# Editing a minibinder against 6-carboxy-5,6,7,8-tetrahydropterin synthase

The target, 6-carboxy-5,6,7,8-tetrahydropterin synthase: MVPSSMTAPTAPRRDDSRGGRLDLTRPDIGFSAAHFSMIEGKSERLHGHNYRVALRAWGRVGEDGTLVDFGALKNALRAECAELDERVLLPGTSDTVTVRVDGDAVEAREATRRYVFPRDDVRILPIANTTCECLAAHLLARTRARLAELPVRLEVTVEELPGQSATMGE

The starting binder, 73 residues long: QRELNFSEDDAEEVVELLKNIVGLLENSDEEQKLNIEIAGVDISYEKKGKDFKITAKGNKSAEEFIEELKKLQ

Predicted complex (target, then binder):
């Protein structure tokens, strides 16, 4: 329940009577990146995915018959996907992966493995692990920042393989 | 190894320079954390809402470290 005295518009909850959802699930929205996740203290080998990214927005349909501009959603999501595209993704808040920037190189080290990449090939993210769920949460936060004034509730889905995805929502 | 001392202005400049290295967003209400080493300096950054805290430890002065960050832009 939202206190009702002097409030800016809030995004409607999913179940409001005039509420609706827009789905941005175009197959051409995504990014290709290399990564490895840490799972139960053990790293995966370095590998890559062609990630697909979807965005869902809930809000009220206004008097003019619109909820939100698909173009705004698409532009925001594509911009954030472009920041990850053709990169090696590294977790900047990991307890188990040490990321070191040394001139034109970035080193990633965990218990038994050491990687060194050209710095321009790397994107260091403020996340603990480069799992689908952490990537979805990251893209959600960055997409929300680009759309801050829009009165919608957002979800982001990151799919690393067909049928294998994670969804994070507000 | 010692903690680098930043003025308020220097701390704000370091955060701005870090945005280009690790997609930090000023307008997000989300918690953000970062623990990395850059140019021999261990950086710990935390943001909650409008407040942030940055600590840096290394064998460089704050001025030397800021110059290294500028080179990475």
């Amino acid at each position: 329940m939202v206190p009702s005295s002097m409030t800016a518009p809030t995004a409607p909850r999913r179940d409001d009577s005039r509420g609706g959802r827009l789905d941005l699930t175009r197959p051409d929205i995504g990014f290709s990146a290399a990564h490895f996740s840490m799972i139960e203290g053990k790293s995966e080998r370095l590998h890559g995915h062609n990630y697909r990214v979807a965005l869902r927005a809930w809000g009220r349909v206004g008097e003019d018959g619109t909820l939100v501009d698909f173009g705004a959603l698409k532009n925001a999501l594509r911009a954030e996907c472009a920041e990850l595209d053709e990169r090696v993704l590294l977790p900047g808040t990991s307890d188990t992966v040490t990321v070191r920037v040394d001139g034109d190189a970035v080193e990633a080290r965990e218990a038994t493995r050491r990687y060194v990449f050209p710095r321009d090939d790397v994107r260091i993210l403020p996340i603990a692990n480069t799992t689908c769920e952490c990537l979805a949460a990251h893209l959600l936060a960055r997409t929300r920042a680009r759309l801050a004034e829009l009165p919608v509730r957002l979800e982001v889905t990151v799919e690393e393989l067909p049928g294998q995805s994670a969804t994070m929502g507000e | 190894q010692r903690e680098l001392n930043f003025s308020e202005d220097d701390a704000e400049e370091v955060v701005e320079l870090l945005k280009n290295i690790v997609g930090l967003l000023e307008n997000s209400d989300e918690e953000q954390k970062l623990n990395i080493e850059i140019a021999g300096v261990d950086i710990s950054y935390e943001k909650k809402g409008k407040d942030f805290k940055i600590t840096a430890k290394g064998n460089k002065s704050a001025e030397e470290f800021i110059e290294e960050l500028k080179k990475l832009q």

The site on the target spanned strand residues Val99 to Asp102 and Arg123 to Leu125, loop residues Gly92, Thr93, Gly103 and Pro126, and helical residues Arg119, His138, Ala141, Arg142 and Ala145. At the start, the binder's first strand and adjoining Ala39 made backbone hydrogen bonds with the target's Gly92, Val99 and Val101. Binder loop residues Val22 and Leu25 rested on the target's Ile124 and Arg142, respectively, and Leu72, in the second helix, reached its Arg119.

All structures and binding outcomes here were computed, not measured in a lab. Each step edited the parent, meaning the best design up to that point, and was compared with it.

## Step 1: p.Leu24Trp

Tryptophan at loop position 24 was expected to hurt binding. The parent's leucine only grazed the target's Arg142, and the variant could not be placed reliably. The bulky indole may have been hard to accommodate there. Leucine stayed.

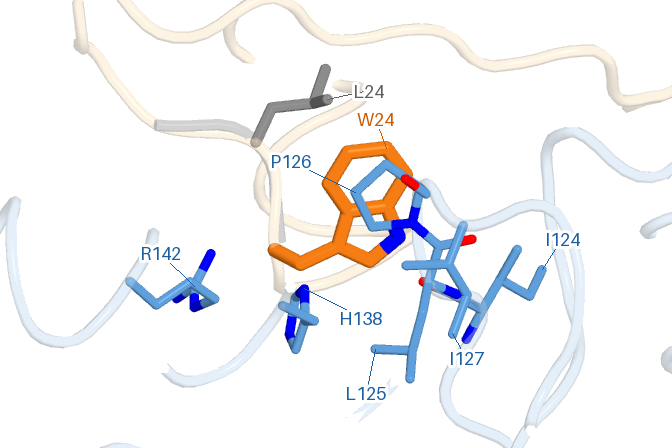
p.Leu24Trp laid onto the parent's pose near target Ile124 to Ile127, His138 and Arg142, with the old side chain gray, the new one orange and the target blue. Each close-up shows one of several predicted models, with close polar atoms joined by dashes; the discussion ignores those that don't recur across predictions.

## Step 2: p.Ala39Asn

This edit, just past the binder's first strand, was expected to help, and the variant became the parent. Asparagine kept alanine's backbone hydrogen bond with the target's Val101 and added one to the backbone of Gly103, something a methyl side chain cannot do.

Elsewhere, the binder's Gly23 formed a backbone bond with the target's Ile124, Val22 met Leu125, and Ile36 traded Gly92 for Ile124, while Leu72 left Val101. The polar side chain plausibly secured the end of the strand pairing.

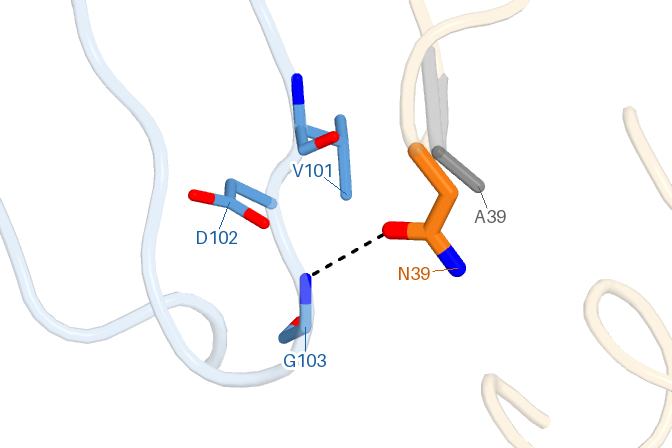
p.Ala39Asn beside target Val101, Asp102 and Gly103.

## Step 3: p.Asn20Asp

Aspartate in the first helix left predicted binding about the same, so it was not kept. Old and new side chains both only brushed the target's Arg123, probably too remotely for the charge to matter. The binder's Val22 lost the target's Leu125, and Ile36 shifted from Ile124 back to Gly92.

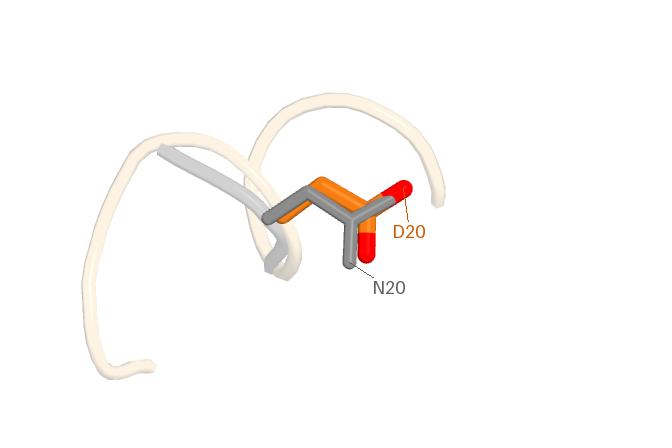
p.Asn20Asp, with no target residue close enough to draw.

## Step 4: p.Ile36Phe

Phenylalanine in the first strand was expected to hurt badly. Isoleucine had nestled against the target's Val99 and Ile124, whereas the variant had no trustworthy pose. Both side chains are hydrophobic, so shape was the likelier problem. The parent stood.

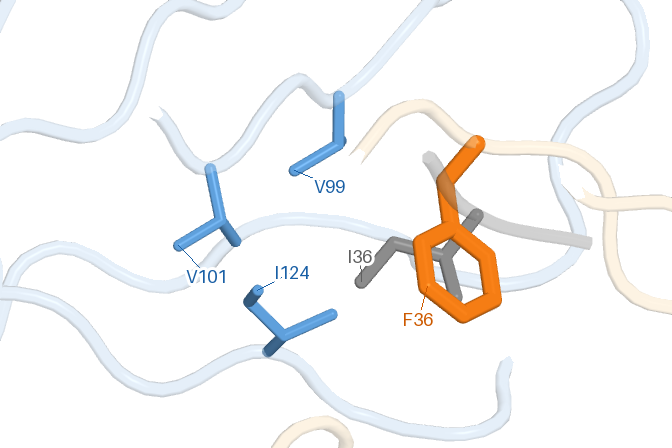
p.Ile36Phe with target Val99, Val101 and Ile124.

## Step 5: p.Leu34Arg

Arginine at this strand position was expected to hurt and was dropped. Leucine had lain against the target's Gly92, while arginine leaned on Thr93. The binder's Leu72 regained the target's Val101, but Val22 lost Ile124 and Leu125, and Gly23 lost its backbone bond. The long, charged side chain may have unsettled the neighboring binder loop.

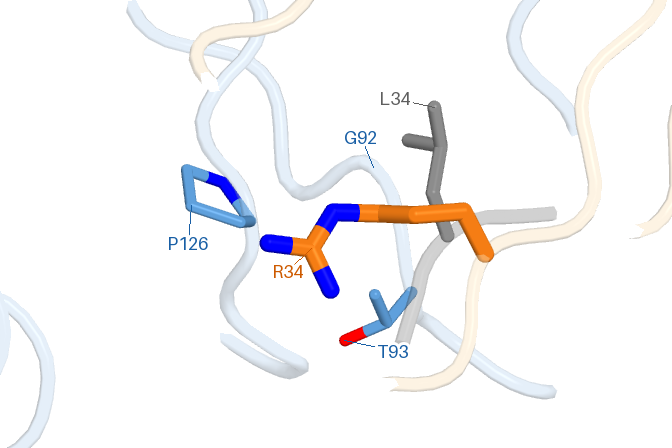
p.Leu34Arg near target Gly92, Thr93 and Pro126.

## Step 6: p.Leu34Pro

A large loss of binding was expected from proline at the same position. Where leucine had touched the target's Gly92, no dependable arrangement emerged. Proline lacks a backbone NH and fits poorly within strands, so it may have distorted this one. Leucine remained.

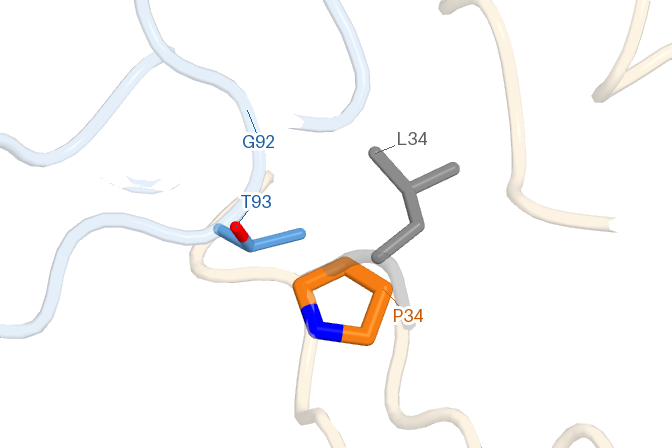
p.Leu34Pro next to target Gly92 and Thr93.

## Step 7: p.Leu72Val

Shortening this residue in the second helix was expected to hurt. Valine preserved leucine's packing and backbone hydrogen bond with the target's Arg119 but no longer reached Gly103. The bond between the binder's Gly23 and the target's Ile124 also disappeared. Leucine's extra length seemed useful, and it was retained.

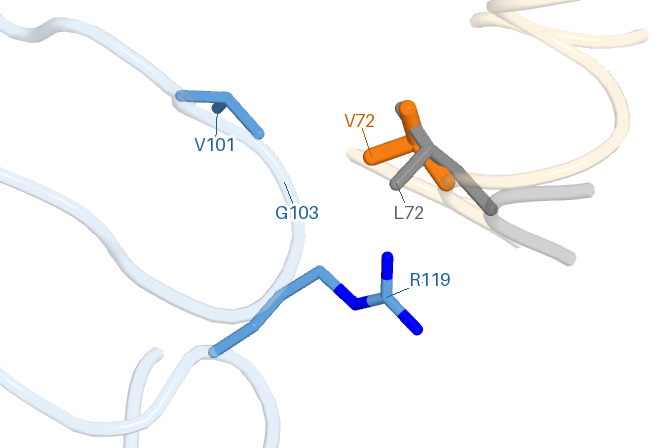
p.Leu72Val with target Val101, Gly103 and Arg119.

## Step 8: p.Asn27Phe

This loop edit was also expected to hurt, and was set aside. Like asparagine, phenylalanine merely skimmed the target's Ala145, so the ring apparently found little to bury itself against. Meanwhile, the binder's Val22 lost the target's Leu125, and Gly23 lost its bond with Ile124.

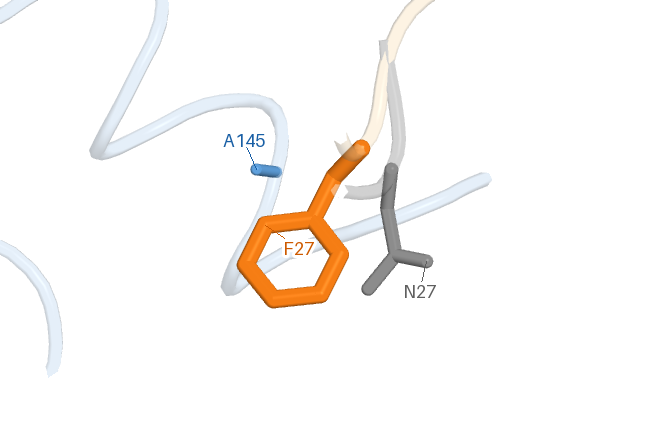
p.Asn27Phe near target Ala145.

## Step 9: p.Ile36Gly

Removing the side chain at position 36 was expected to hurt severely. Isoleucine's packing against the target's Val99 and Ile124 gave way to a complex too uncertain to interpret. Glycine offers no hydrophobic bulk and makes strands floppier, so together with phenylalanine it suggested a narrow tolerance for size. Isoleucine stayed.

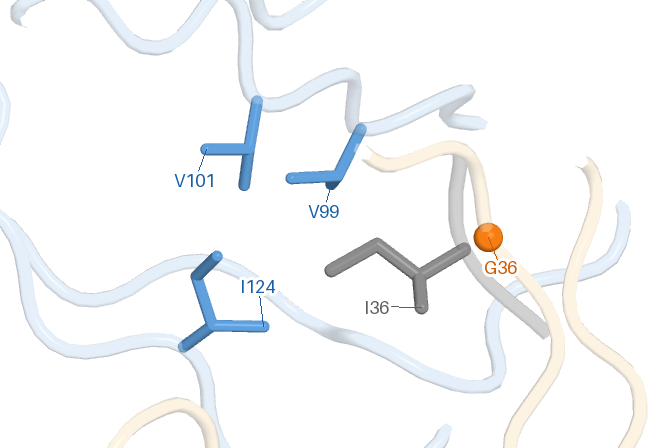
p.Ile36Gly with target Val99, Val101 and Ile124.

## Step 10: p.Gly23Val

Valine at loop position 23 was expected to help, making this the new parent. Glycine had supplied only a backbone hydrogen bond with the target's Ile124. Valine kept it and also packed against Arg123, Leu125, His138 and Arg142.

Arginine has a hydrocarbon stalk, so these neighbors offered plenty of nonpolar surface. Covering it probably outweighed the loss of contact between the binder's Val22 and the target's Leu125, and between Ile36 and Ile124.

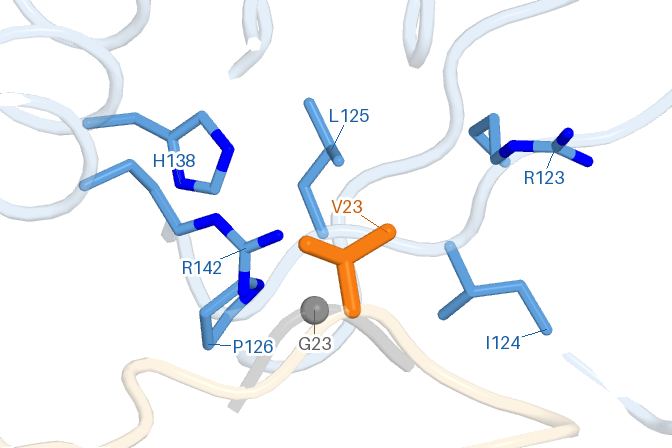
p.Gly23Val among target Arg123 to Pro126, His138 and Arg142.

## Step 11: p.Ile36Phe

On the new parent, phenylalanine was again expected to hurt greatly. Isoleucine had touched the target's Gly92 and Val99, but the ring made only glancing contact with Val99. The binder's Val23 and Leu34 gained the target's Pro126, and Leu34 also gained Thr93, apparently without making up for the poorer fit. The edit was discarded.

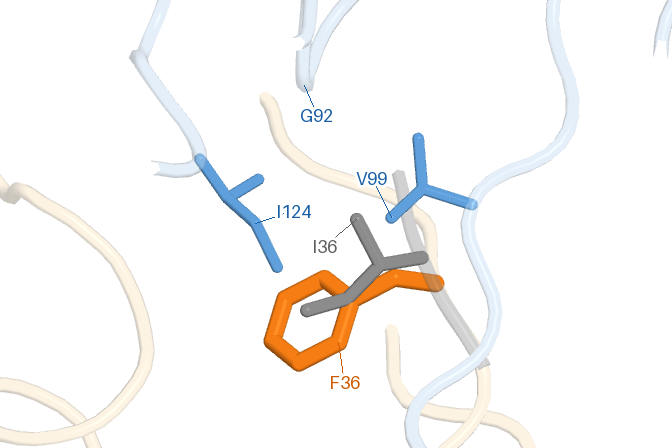
p.Ile36Phe with target Gly92, Val99 and Ile124.

## Step 12: p.Leu25Pro

Proline in this loop was expected to help, and it was carried forward. Leucine had rested on the target's Ala141 and Arg142, whereas proline settled against Pro126. The binder's Ile21 gained the target's Val101, Val23 gained Pro126, and Glu26 gained Ala141.

In exchange, the binder's Leu24 lost a backbone hydrogen bond to the target's Arg142, and Leu34 and Asn35 let go of Gly92. Proline restricts the backbone and may have held the loop in a better-fitting shape.

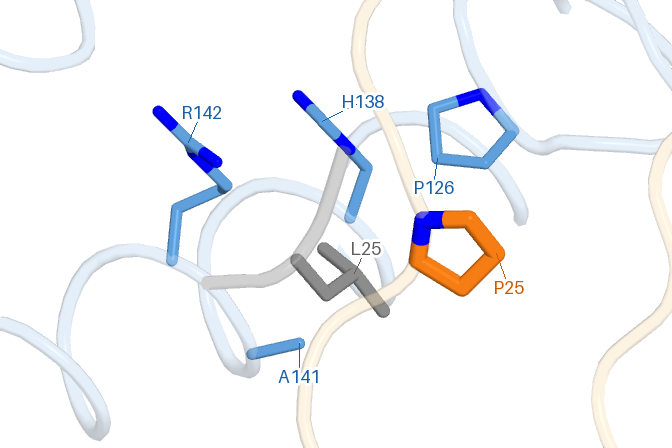
p.Leu25Pro near target Pro126, His138, Ala141 and Arg142.

## Step 13: p.Asn59Asp

No real change in binding was expected from this edit. Neither side chain at this binder loop position made a persistent contact with the target, leaving the new charge without an evident partner. The parent was unchanged.

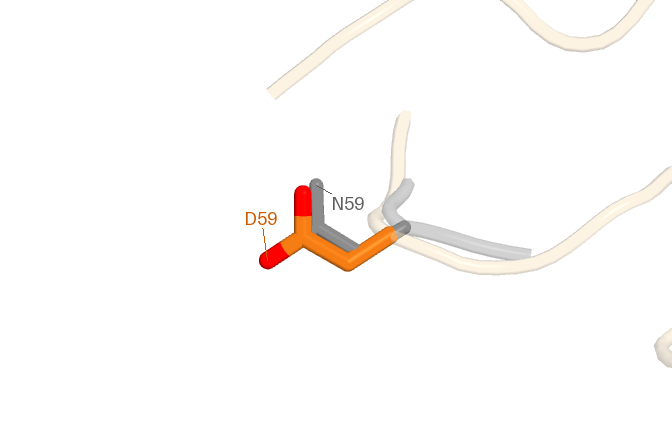
p.Asn59Asp, with no target residue near enough to show.

## Step 14: p.Leu72Val

Valine was expected to hurt on this parent too, and was not adopted. It again held the target's Arg119 through packing and a backbone bond, but gave up leucine's contact with Gly103. No other contacts changed this time, strengthening the inference that reach mattered.

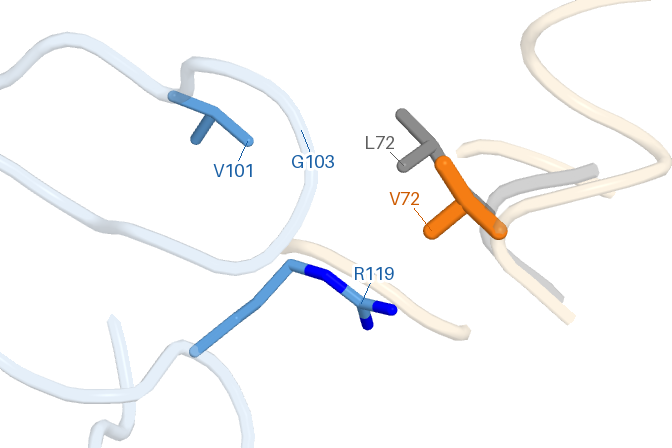
p.Leu72Val beside target Val101, Gly103 and Arg119.

## Step 15: p.Pro25Ala

Alanine was expected to hurt heavily, so proline stayed. The residue moved from the target's Pro126 back to Ala141 and Arg142, where leucine had sat. The binder's Ile21, Val23 and Glu26 lost the contacts gained in step 12. Val23 instead met the target's His138, while Leu24 touched Pro126 and bonded to Arg142 again.

Since alanine and leucine gave similar arrangements, proline's advantage probably came from its ring rather than from being smaller than leucine.

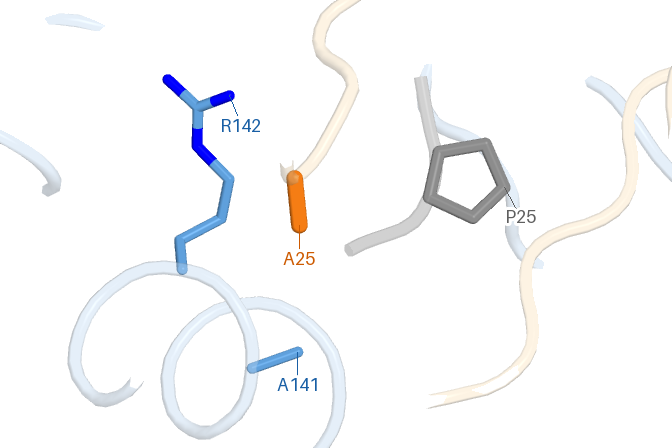
p.Pro25Ala near target Ala141 and Arg142, with the parent binder laid onto the new pose.

## Step 16: p.Ile21Leu

Predicted binding held roughly level with this swap in the first helix. Isoleucine had touched the target's Val101, and leucine touched Arg119 instead. One hydrophobic contact seemingly replaced another, and the parent kept isoleucine.

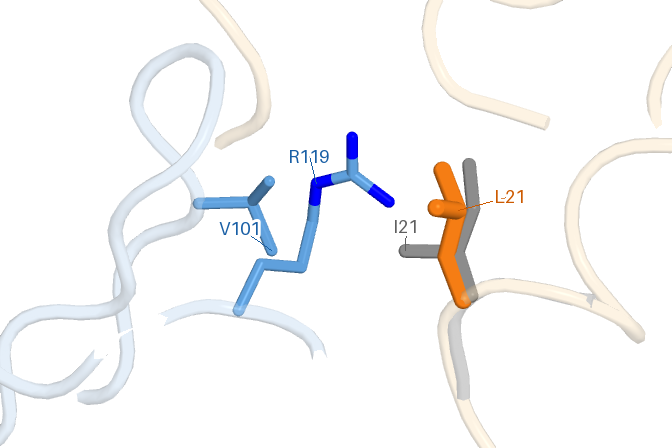
p.Ile21Leu with target Val101 and Arg119.

## Step 17: p.Val23Leu

Lengthening residue 23 was expected to hurt, and valine was kept. Leucine retained the backbone bond with the target's Ile124 and the packing on Arg123, Leu125 and Arg142, but missed Pro126.

The binder's Pro25 moved from the target's Pro126 to Ala141, Ile21 lost Val101, and Glu26 lost Ala141, while Leu24 gained Pro126 and a backbone bond to Arg142. This resembled the rearrangement with Ala25, suggesting that the extra bulk displaced the loop.

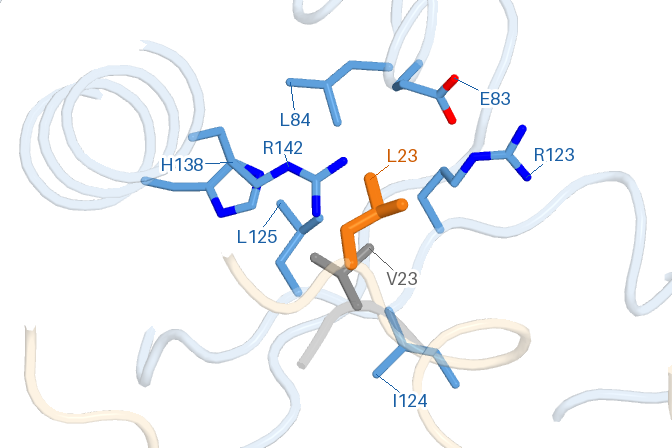
p.Val23Leu among target Glu83, Leu84, Arg123 to Leu125, His138 and Arg142.

## The best design

The best design carried p.Gly23Val/p.Leu25Pro/p.Ala39Asn. It had a confidently modelled interface and was expected to bind far better than the starting binder.

Its sequence: QRELNFSEDDAEEVVELLKNIVVLPENSDEEQKLNIEINGVDISYEKKGKDFKITAKGNKSAEEFIEELKKLQ

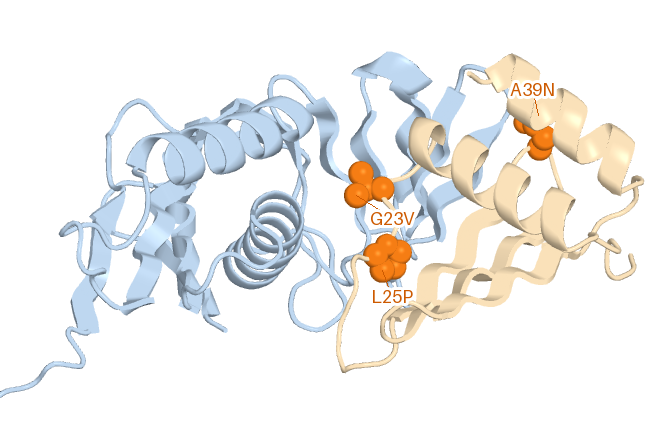
The final complex, with the target pale blue, the binder pale orange and side chains that differ from the start as orange spheres.

## What this target wants from a binder

The predictions favored a binder strand paired with the target's Val101, with Glu37 and Asn39 supplying backbone bonds. Position 39 did better with a small polar side chain able to reach the backbone of the target's Gly103. Binder position 36 called for a medium, branched hydrophobe against the target's Val99 and Ile124, and leucine was preferred at both 34, near Thr93 and Pro126, and 72, spanning Gly103 and Arg119.

In the binder's loop, the predictions favored compact valine at 23, bonded through its backbone to the target's Ile124, and rigid proline at 25 against Pro126. The binder's Glu26 formed a modelled salt bridge with the target's Arg142, though no edit tested it. Negative charge at binder positions 20 and 59 made little difference, as did leucine at 21.

The predictions argued against aromatic rings at binder positions 24, 27 and 36, glycine at 36, arginine or proline at 34, valine at 72, leucine at 23, and giving up the proline at 25.